Scientist: The surface this nanobody covers on TsaE, a tRNA threonylcarbamoyladenosine biosynthesis protein from Candidatus Endolissoclinum faulkneri, spans the N-terminal strand, a neighbouring hairpin and a C-terminal helix.

The target is: MLKYVLLDNLNATQNLASFLAKRATIGMAILLKGSLGAGKTELSRAFVRAWLNEPNAEVPSPSFTMVQFYESTRGTVCHCDLYYLSNPGQIDGLGLEEAFDESIVLVEWPDQLGMHIPFNRLELTLEVCDSCEWRIANLIPYGTWINHFSDLNKLFLDF

The starting binder is: QVQLVESGGGLVQAGGSLRLSCAASGLTSSIKFMGWFRQAPGKEREFVAAIARKDFTIYADSVKGRFTISRDNSKNTQYLQMNSLKPEDTAVYYCAAGTSNIITDEAFYPYWGQGTQVTVSS

Folding the sequences together gives this model.
């Protein structure tokens, strides 16, 4: 079932990221779609900070390195950005199949994954309102992500 | 207290147009958006469109390109312009006001109008 969430300020984005980080377990993925500047990296950064419980952690964009790992006692988050991927064969060299099994994987620009798209994923599309600085998050859960959508209303009742 | 009153429903032939109005009173700063839902006979109520502050609009896929939501803040009234109507658009249309960031789920709309019937004949 399709869910649309209004992100009308940075706190709304941080609250969504924290909600996802609290429910995520190893073997889950989040596929972040949206145009350049839509806020994919900001959401990823907020997720990693919430996962690590380190609100000021440095989370640089992995656009050029393609992959960055964040280790903790809860497990590992793999932050991946496929913007500069030039051919599908490069995916095998990134270690993503192992990462999908052994960590939480955040993928920016996931259309580049092709046949490597994991079953256990959340598809999260960000759309921008240029005139109002707001975003709309479109959430499509697959696999175990489906089980967490009944709790979404509790997160946003206090907004 | 928030009150919402719909008007403008009626009977129209397929391909025709209608404009629904929702007059609002008692709106508070906790209202994030105004929306329209519809319920066809024997069906669950479904999201149609919503408008947020600064006129940001969201539409259900089934009505994109045919329906336009708008509002006149000076009159505390919102409108749903419905063009290229189809028999499948036949429903009771409800105006609603939402306080949560969840746009498309009726559970997050605490305030509702009485509904106005729209009937599209073939």
């Amino acid at each position: 079932m399709l869910k649309y969430v209004l992100l009308d300020n940075l706190n709304a984005t941080q609250n969504l990221a924290s909600f996802l980080a609290k429910r995520a377990t190893i073997g889950m993925a989040i596929l972040l779609k949206g145009s350049l500047g839509a806020g994919k990296t900001e959401l990823s950064r907020a997720f990693v900070r919430a996962w690590l419980n380190e609100p000021n952690a440095e989370v640089p964009s992995p656009s050029f390195t393609m992959v960055q790992f964040y280790e903790s006692t809860r497990g590992t988050v793999c932050h991946c950005d496929l913007y500069y991927l030039s051919n599908p064969g490069q995916i095998d060299g990134l270690g993503l199949e192992e990462a999908f099994d052994e960590s939480i994987v955040l993928v920016e620009w996931p259309d580049q994954l092709g046949m490597h798209i994991p079953f256990n994923r959340l598809e999260l599309t960000l759309e921008v309102c240029d005139s109002c600085e707001w975003r709309i998050a479109n959430l499509i859960p697959y696999g175990t992500w489906i089980n967490h959508f009944s709790d979404l209303n509790k997160l946003f009742l206090d907004f | 207290q928030v009150q919402l009153v719909e008007s403008g429903g009626g009977l129209v032939q397929a391909g025709g147009s209608l404009r629904l109005s929702c007059a609002a009173s008692g709106l508070t700063s906790s209202i994030k958006f105004m929306g329209w839902f519809r319920q066809a006979p024997g069906k669950e109520r479904e999201f149609v469109a919503a408008i947020a502050r600064k006129d940001f609009t969201i539409y259900a896929d089934s009505v994109k390109g045919r329906f336009t939501i708008s509002r006149d803040n000076s009159k505390n009234t919102q409108y749903l312009q419905m063009n290229s109507l189809k028999p499948e658009d036949t429903a009771v249309y409800y105006c609603a006001a939402g306080t949560s960031n969840i746009i498309t789920d009726e559970a997050f709309y605490p305030y509702w109008g009485q509904g106005t019937q729209v009937t599209v004949s073939s």

Colleague: All structures and outcomes here are computed predictions, with nothing measured. Numbering is sequential along each chain, not an antibody scheme. Substituted positions belong to the binder, and the residues they touch to the target.

Scientist: Take I to V at position 58 in CDR2 and T to N at position 104 in CDR3. Both original residues touch Y4, and I58 also meets I136. Does this mutant bind less well than the start?

Colleague: No, it is predicted to bind better and becomes the running best. V58 keeps both partners, while N104 hydrogen-bonds to the backbone of L2 and Y4, which may secure the strand.

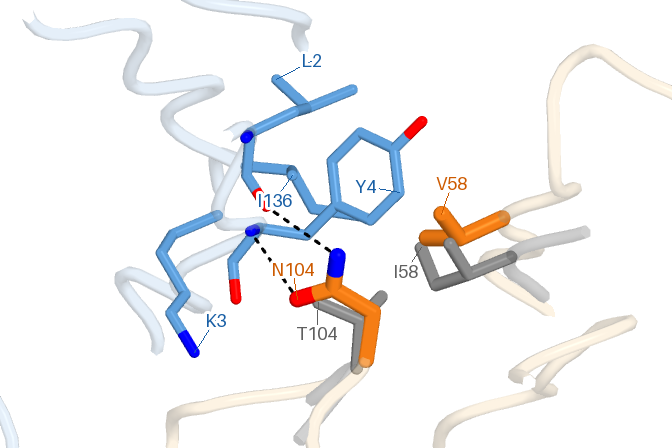
Substitutions at 58 and 104 near target L2, K3, Y4 and I136, with old side chains gray, new ones orange and target residues blue. Throughout, dashed lines are the polar contacts of just the one model drawn; the text follows the consensus of the predictions, so the two can differ.

Scientist: A52 in CDR2 grazes W134, and F108 in CDR3 rests on N153. Do A to T at position 52 and F to N at position 108 strengthen binding?

Colleague: Yes, predicted binding strengthens greatly, and both carry forward. T52 sits against W134, while N108 only brushes N153 and L157. Threonine may fill a gap, though its effect isn't isolated.

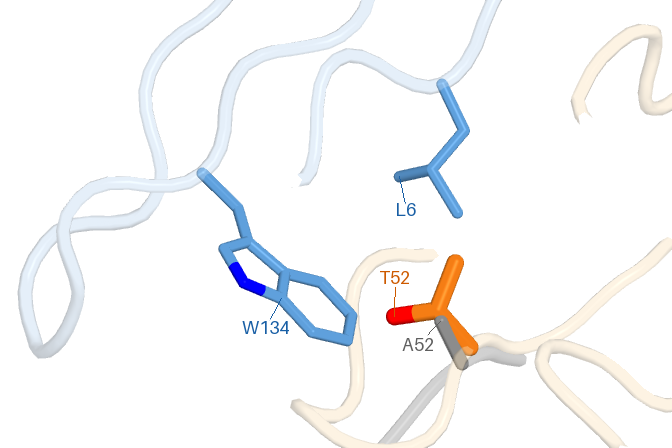
A to T at position 52, with target L6 and W134.

Scientist: F33 in CDR1 touches L6, and N104 holds the strand's backbone. What is your verdict on F to K at position 33 with N to F at position 104?

Colleague: Very unfavourable; predicted binding falls sharply. No reliable arrangement emerges, so blaming lost packing and hydrogen bonds is conjecture.

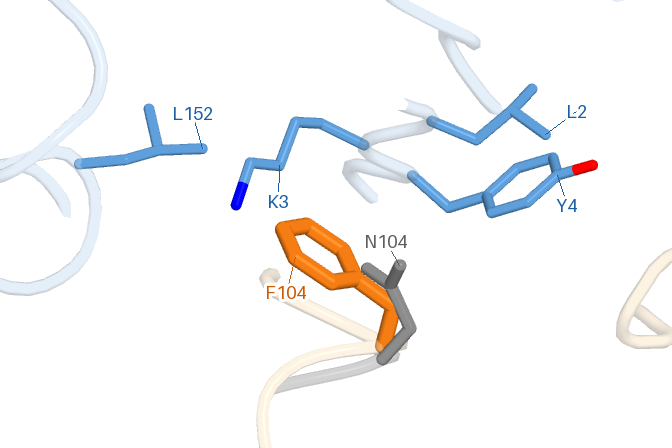
N to F at position 104, with target L2, K3 and Y4.

Scientist: K54 in CDR2 meets C132 and W134; I102 in CDR3 nestles among V5, L152, N153 and F156. Should K to W at position 54 with I to S at position 102 change binding?

Colleague: Yes, much for the worse in the prediction. W54 keeps the same partners, but S102 only skims Y4 and N153, probably leaving a hydrophobic hollow unfilled.

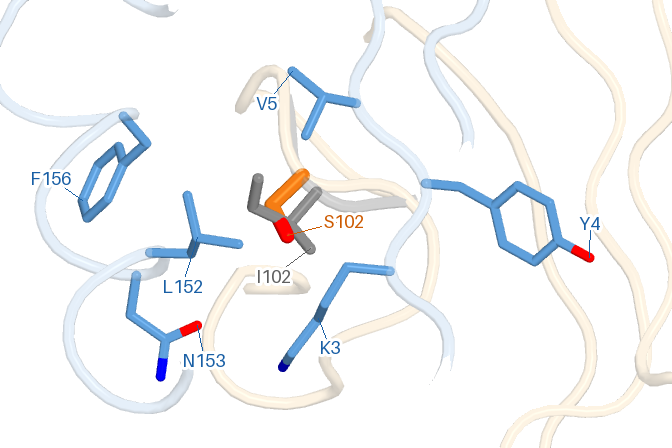
I to S at position 102, with target V5, L152 and F156.

Scientist: With I102 in that hollow, D105 in CDR3 hydrogen-bonds to N153. Does a mutant with I to K at position 102 and D to N at position 105 bind less well?

Colleague: Yes, far less well, as modelled. Its placement is uncertain, though burying lysine's charge could be costly.

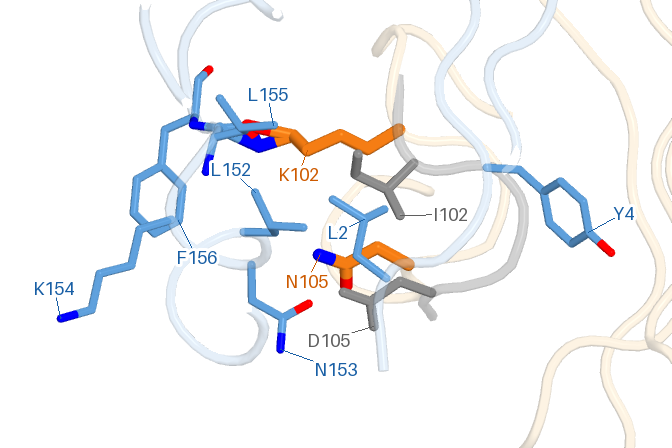
Substitutions at 102 and 105, with target L152, N153 and F156.

Scientist: In CDR3, N101 bonds to L6's backbone through both main chain and side chain, and touches F156; A107 grazes L157. Do N to L at position 101 and A to I at position 107 strengthen binding?

Colleague: No, predicted binding weakens. I107 scarcely reaches N153. L101 keeps the main-chain bond and contacts L6 and F156, but its side chain cannot hydrogen-bond, a plausible cost.

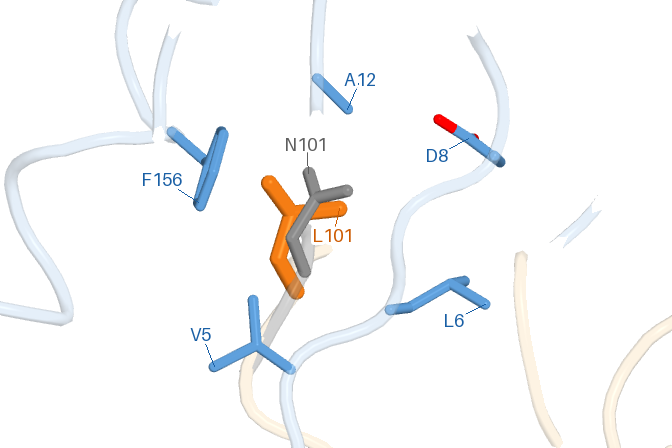
N to L at position 101, with target L6, D8 and F156.

Scientist: How do you judge N to L at position 101 with D to S at position 105, replacing the residues bonded to L6 and N153?

Colleague: Unfavourably; computed binding drops. S105 still bonds to N153, while L101 touches F159 and again lacks the side-chain bond, making it the likelier cause.

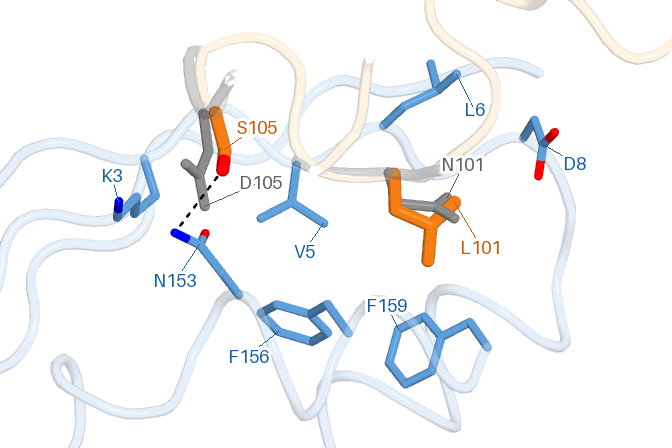
Substitutions at 101 and 105, with target L6, N153 and F159.

Scientist: F56 in CDR2 covers the hairpin at E127 to C129 and W134 to I136. I103 in CDR3 pairs with Y4's backbone and touches L6 and I136. Would F to D at position 56 with I to V at position 103 leave binding intact?

Colleague: No, it is predicted to worsen greatly. D56 touches C129 and bonds to D130's backbone, and V103 retains only Y4. Both shed nonpolar contact, which probably matters.

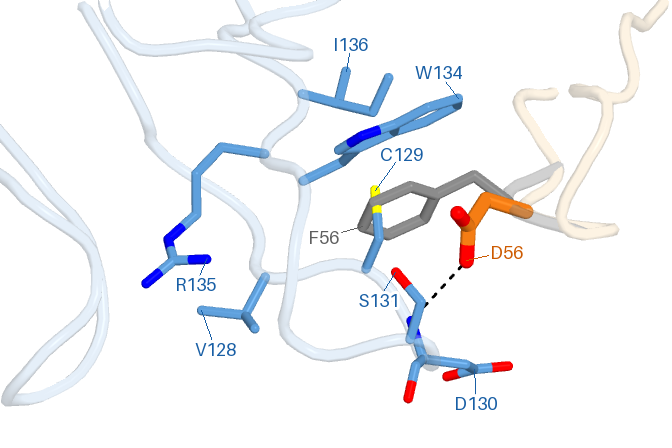
F to D at position 56, with target C129, D130 and W134.

Scientist: K54 lies against C132 and W134, and Y59 in CDR2 makes a backbone hydrogen bond to Y4. Is binding poorer with K to R at position 54 and Y to V at position 59?

Colleague: No, it is modelled as about equal, so the running best stays. R54 keeps both partners and V59 hardly reaches Y4, suggesting that bond is dispensable.

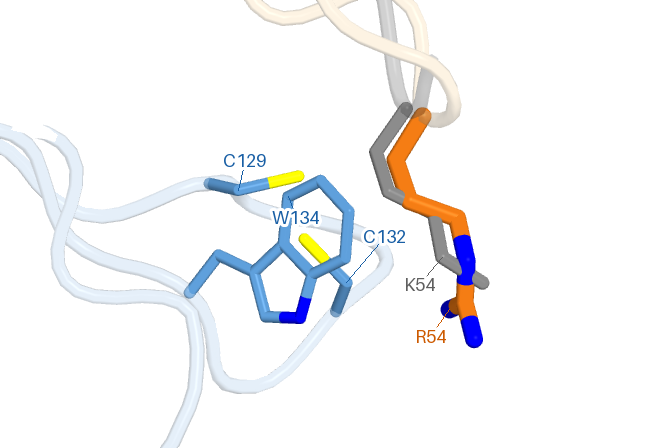
K to R at position 54, with target C129, C132 and W134.

Scientist: K32 in CDR1 touches L6 and forms a salt bridge with D8; S100 in CDR3 bonds to F156's backbone. Do K to R at position 32 and S to D at position 100 strengthen binding?

Colleague: No, predicted binding stays about level, and neither is kept. R32 preserves the bridge, while D100 touches K154 and bonds to L155's backbone, perhaps an even trade.

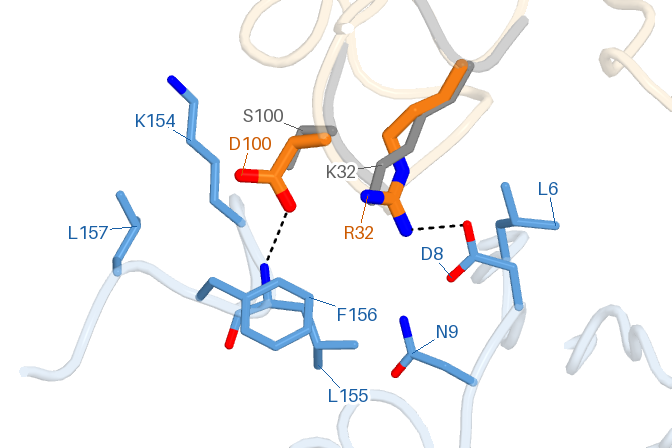
Substitutions at 32 and 100, with target D8, K154 and L155.

Scientist: I102 fills its hollow and D105 bonds to N153. What is the verdict on I to L at position 102 with D to Y at position 105?

Colleague: Unfavourable; expected binding declines. L102 meets K3 instead, and Y105 leans on N153 without bonding. Shape may matter at 102 as well as hydrophobicity.

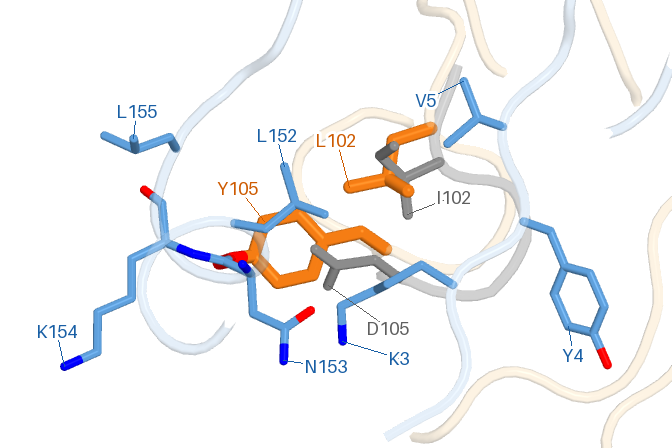
Substitutions at 102 and 105, with target K3, V5 and N153.

Scientist: T52 touches W134 and F56 spans the hairpin. Should I expect a change from T to A at position 52 with F to N at position 56?

Colleague: Yes, a predicted change for the worse. A52 still meets W134. N56 bonds to W134's backbone and touches C132 and I136, but its smaller, polar footprint may suit the hairpin less.

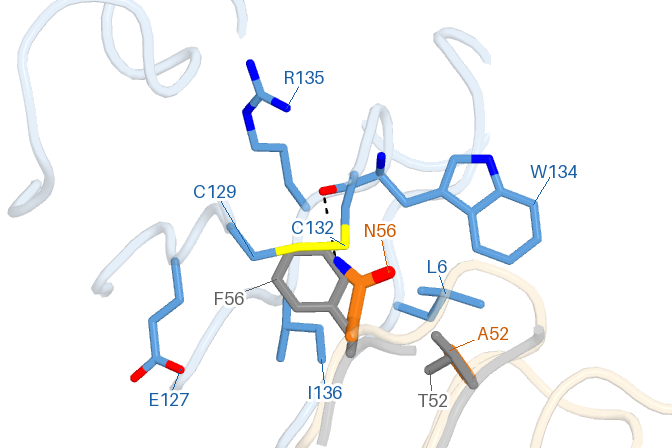
Substitutions at 52 and 56, with target C132, W134 and I136.

Scientist: Again T52 meets W134, and N101 holds L6. Does the mutant with T to S at position 52 and N to Y at position 101 bind less well?

Colleague: Yes, far less well by prediction. S52 nearly loses W134, and Y101 contacts L6 and F156 without the side-chain bond. Either loss could contribute.

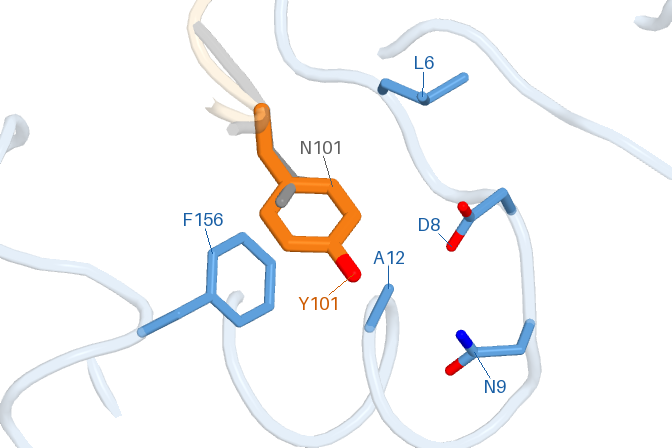
N to Y at position 101, with target L6, D8 and F156.

Scientist: N101 and N104 both hydrogen-bond to the strand's backbone. Do N to I at position 101 and N to A at position 104 strengthen binding?

Colleague: No, computed binding is much weaker. The binder cannot be placed with confidence, but neither new side chain can hydrogen-bond, which may explain it.

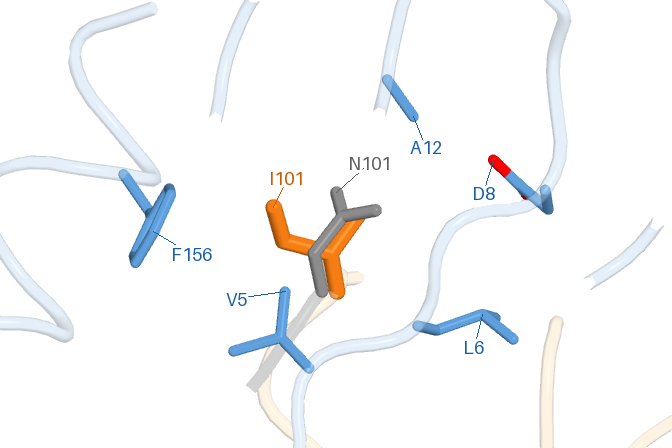
N to I at position 101, with target V5, L6 and D8.

Scientist: How would you rate F to Y at position 56, on the hairpin, with D to Q at position 105, against N153?

Colleague: Unfavourable; modelled binding goes down. Y56 bonds to E127, and Q105 to K3 and N153, but Y56 leaves C129 and W134. The new bonds apparently don't repay the lost packing.

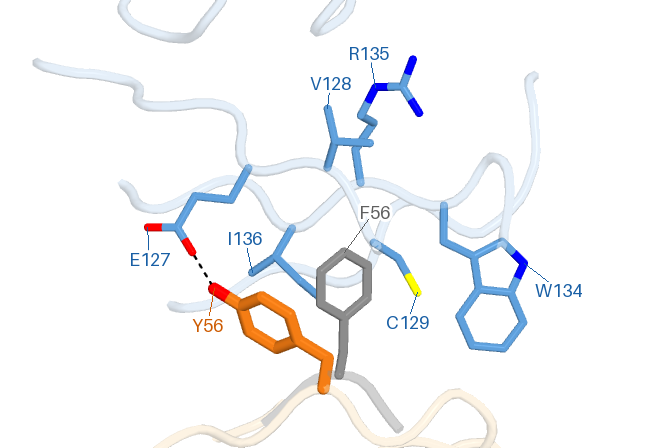
F to Y at position 56, with target E127, W134 and I136.

Scientist: I102 sits between V5 and the helix, and N108 brushes N153 and L157. Would I to K at position 102 with N to S at position 108 leave binding intact?

Colleague: No, it is expected to worsen. K102 bonds to L152's backbone and touches F156, which S108 just grazes. Lysine probably fills the hollow poorly.

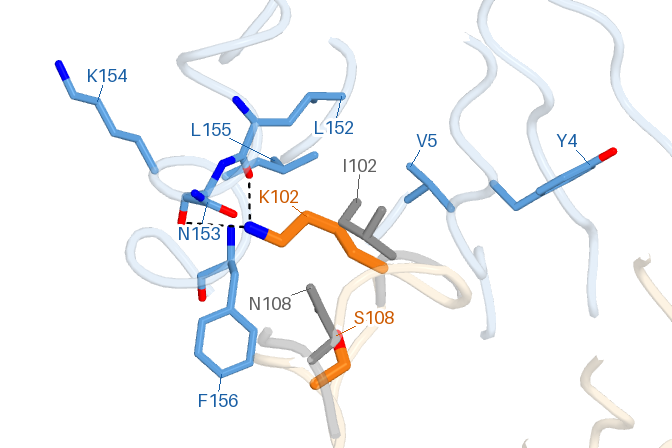
Substitutions at 102 and 108, with target V5, L152 and F156.

Scientist: F56 covers the hairpin and D105 bonds to N153. With F to L at position 56 and D to S at position 105, is binding poorer than in the running best?

Colleague: No, it is predicted to be better, and both are kept. L56 retains C129, W134, R135 and I136, while S105 touches N153 without bonding. Leucine seems to preserve the essential packing, but these contacts don't explain the gain.

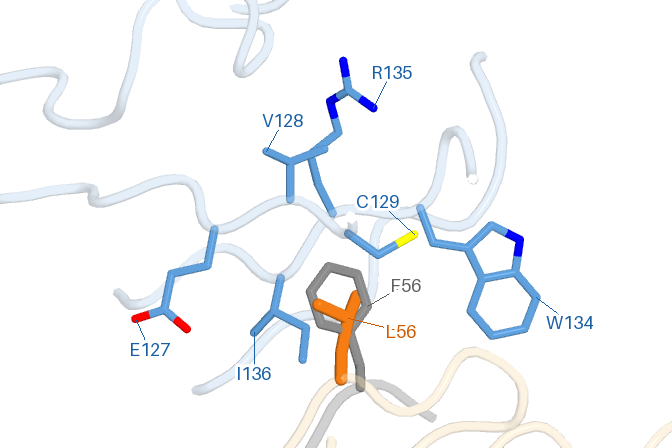
F to L at position 56, with target C129, W134, R135 and I136.

Scientist: Which design is best overall?

Colleague: The one carrying T52, L56, V58, N104, S105 and N108, predicted to bind far better than the start: QVQLVESGGGLVQAGGSLRLSCAASGLTSSIKFMGWFRQAPGKEREFVAAITRKDLTVYADSVKGRFTISRDNSKNTQYLQMNSLKPEDTAVYYCAAGTSNIINSEANYPYWGQGTQVTVSS

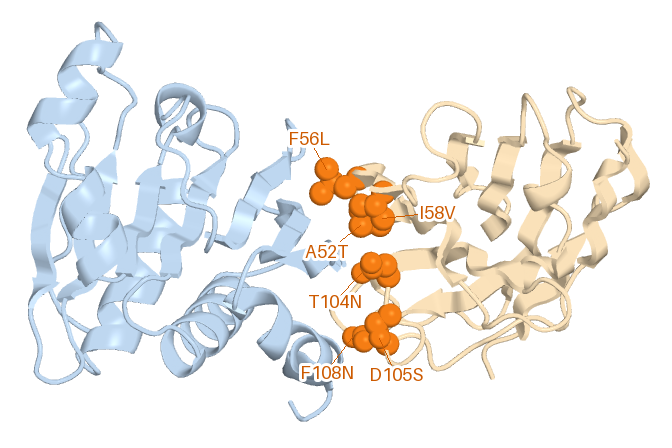
The final complex, with the target pale blue, the binder pale orange and substituted side chains as orange spheres.

Scientist: So what does this target want?

Colleague: The substitutions come in pairs, so individual roles are inferred. The predictions favor a CDR3 that pairs with the target's first strand through the backbones of binder positions 101 and 103, with asparagines at 101 and 104 adding hydrogen bonds and isoleucine at 102 packed against the helix. They favor leucine at 56 and threonine at 52 on target W134, and a positive side chain at 32 facing target D8. Binder positions 54, 59 and 100 appear more tolerant. They argue against polar or charged residues at 56 and 102, and against trading either strand-binding asparagine for a hydrophobic side chain.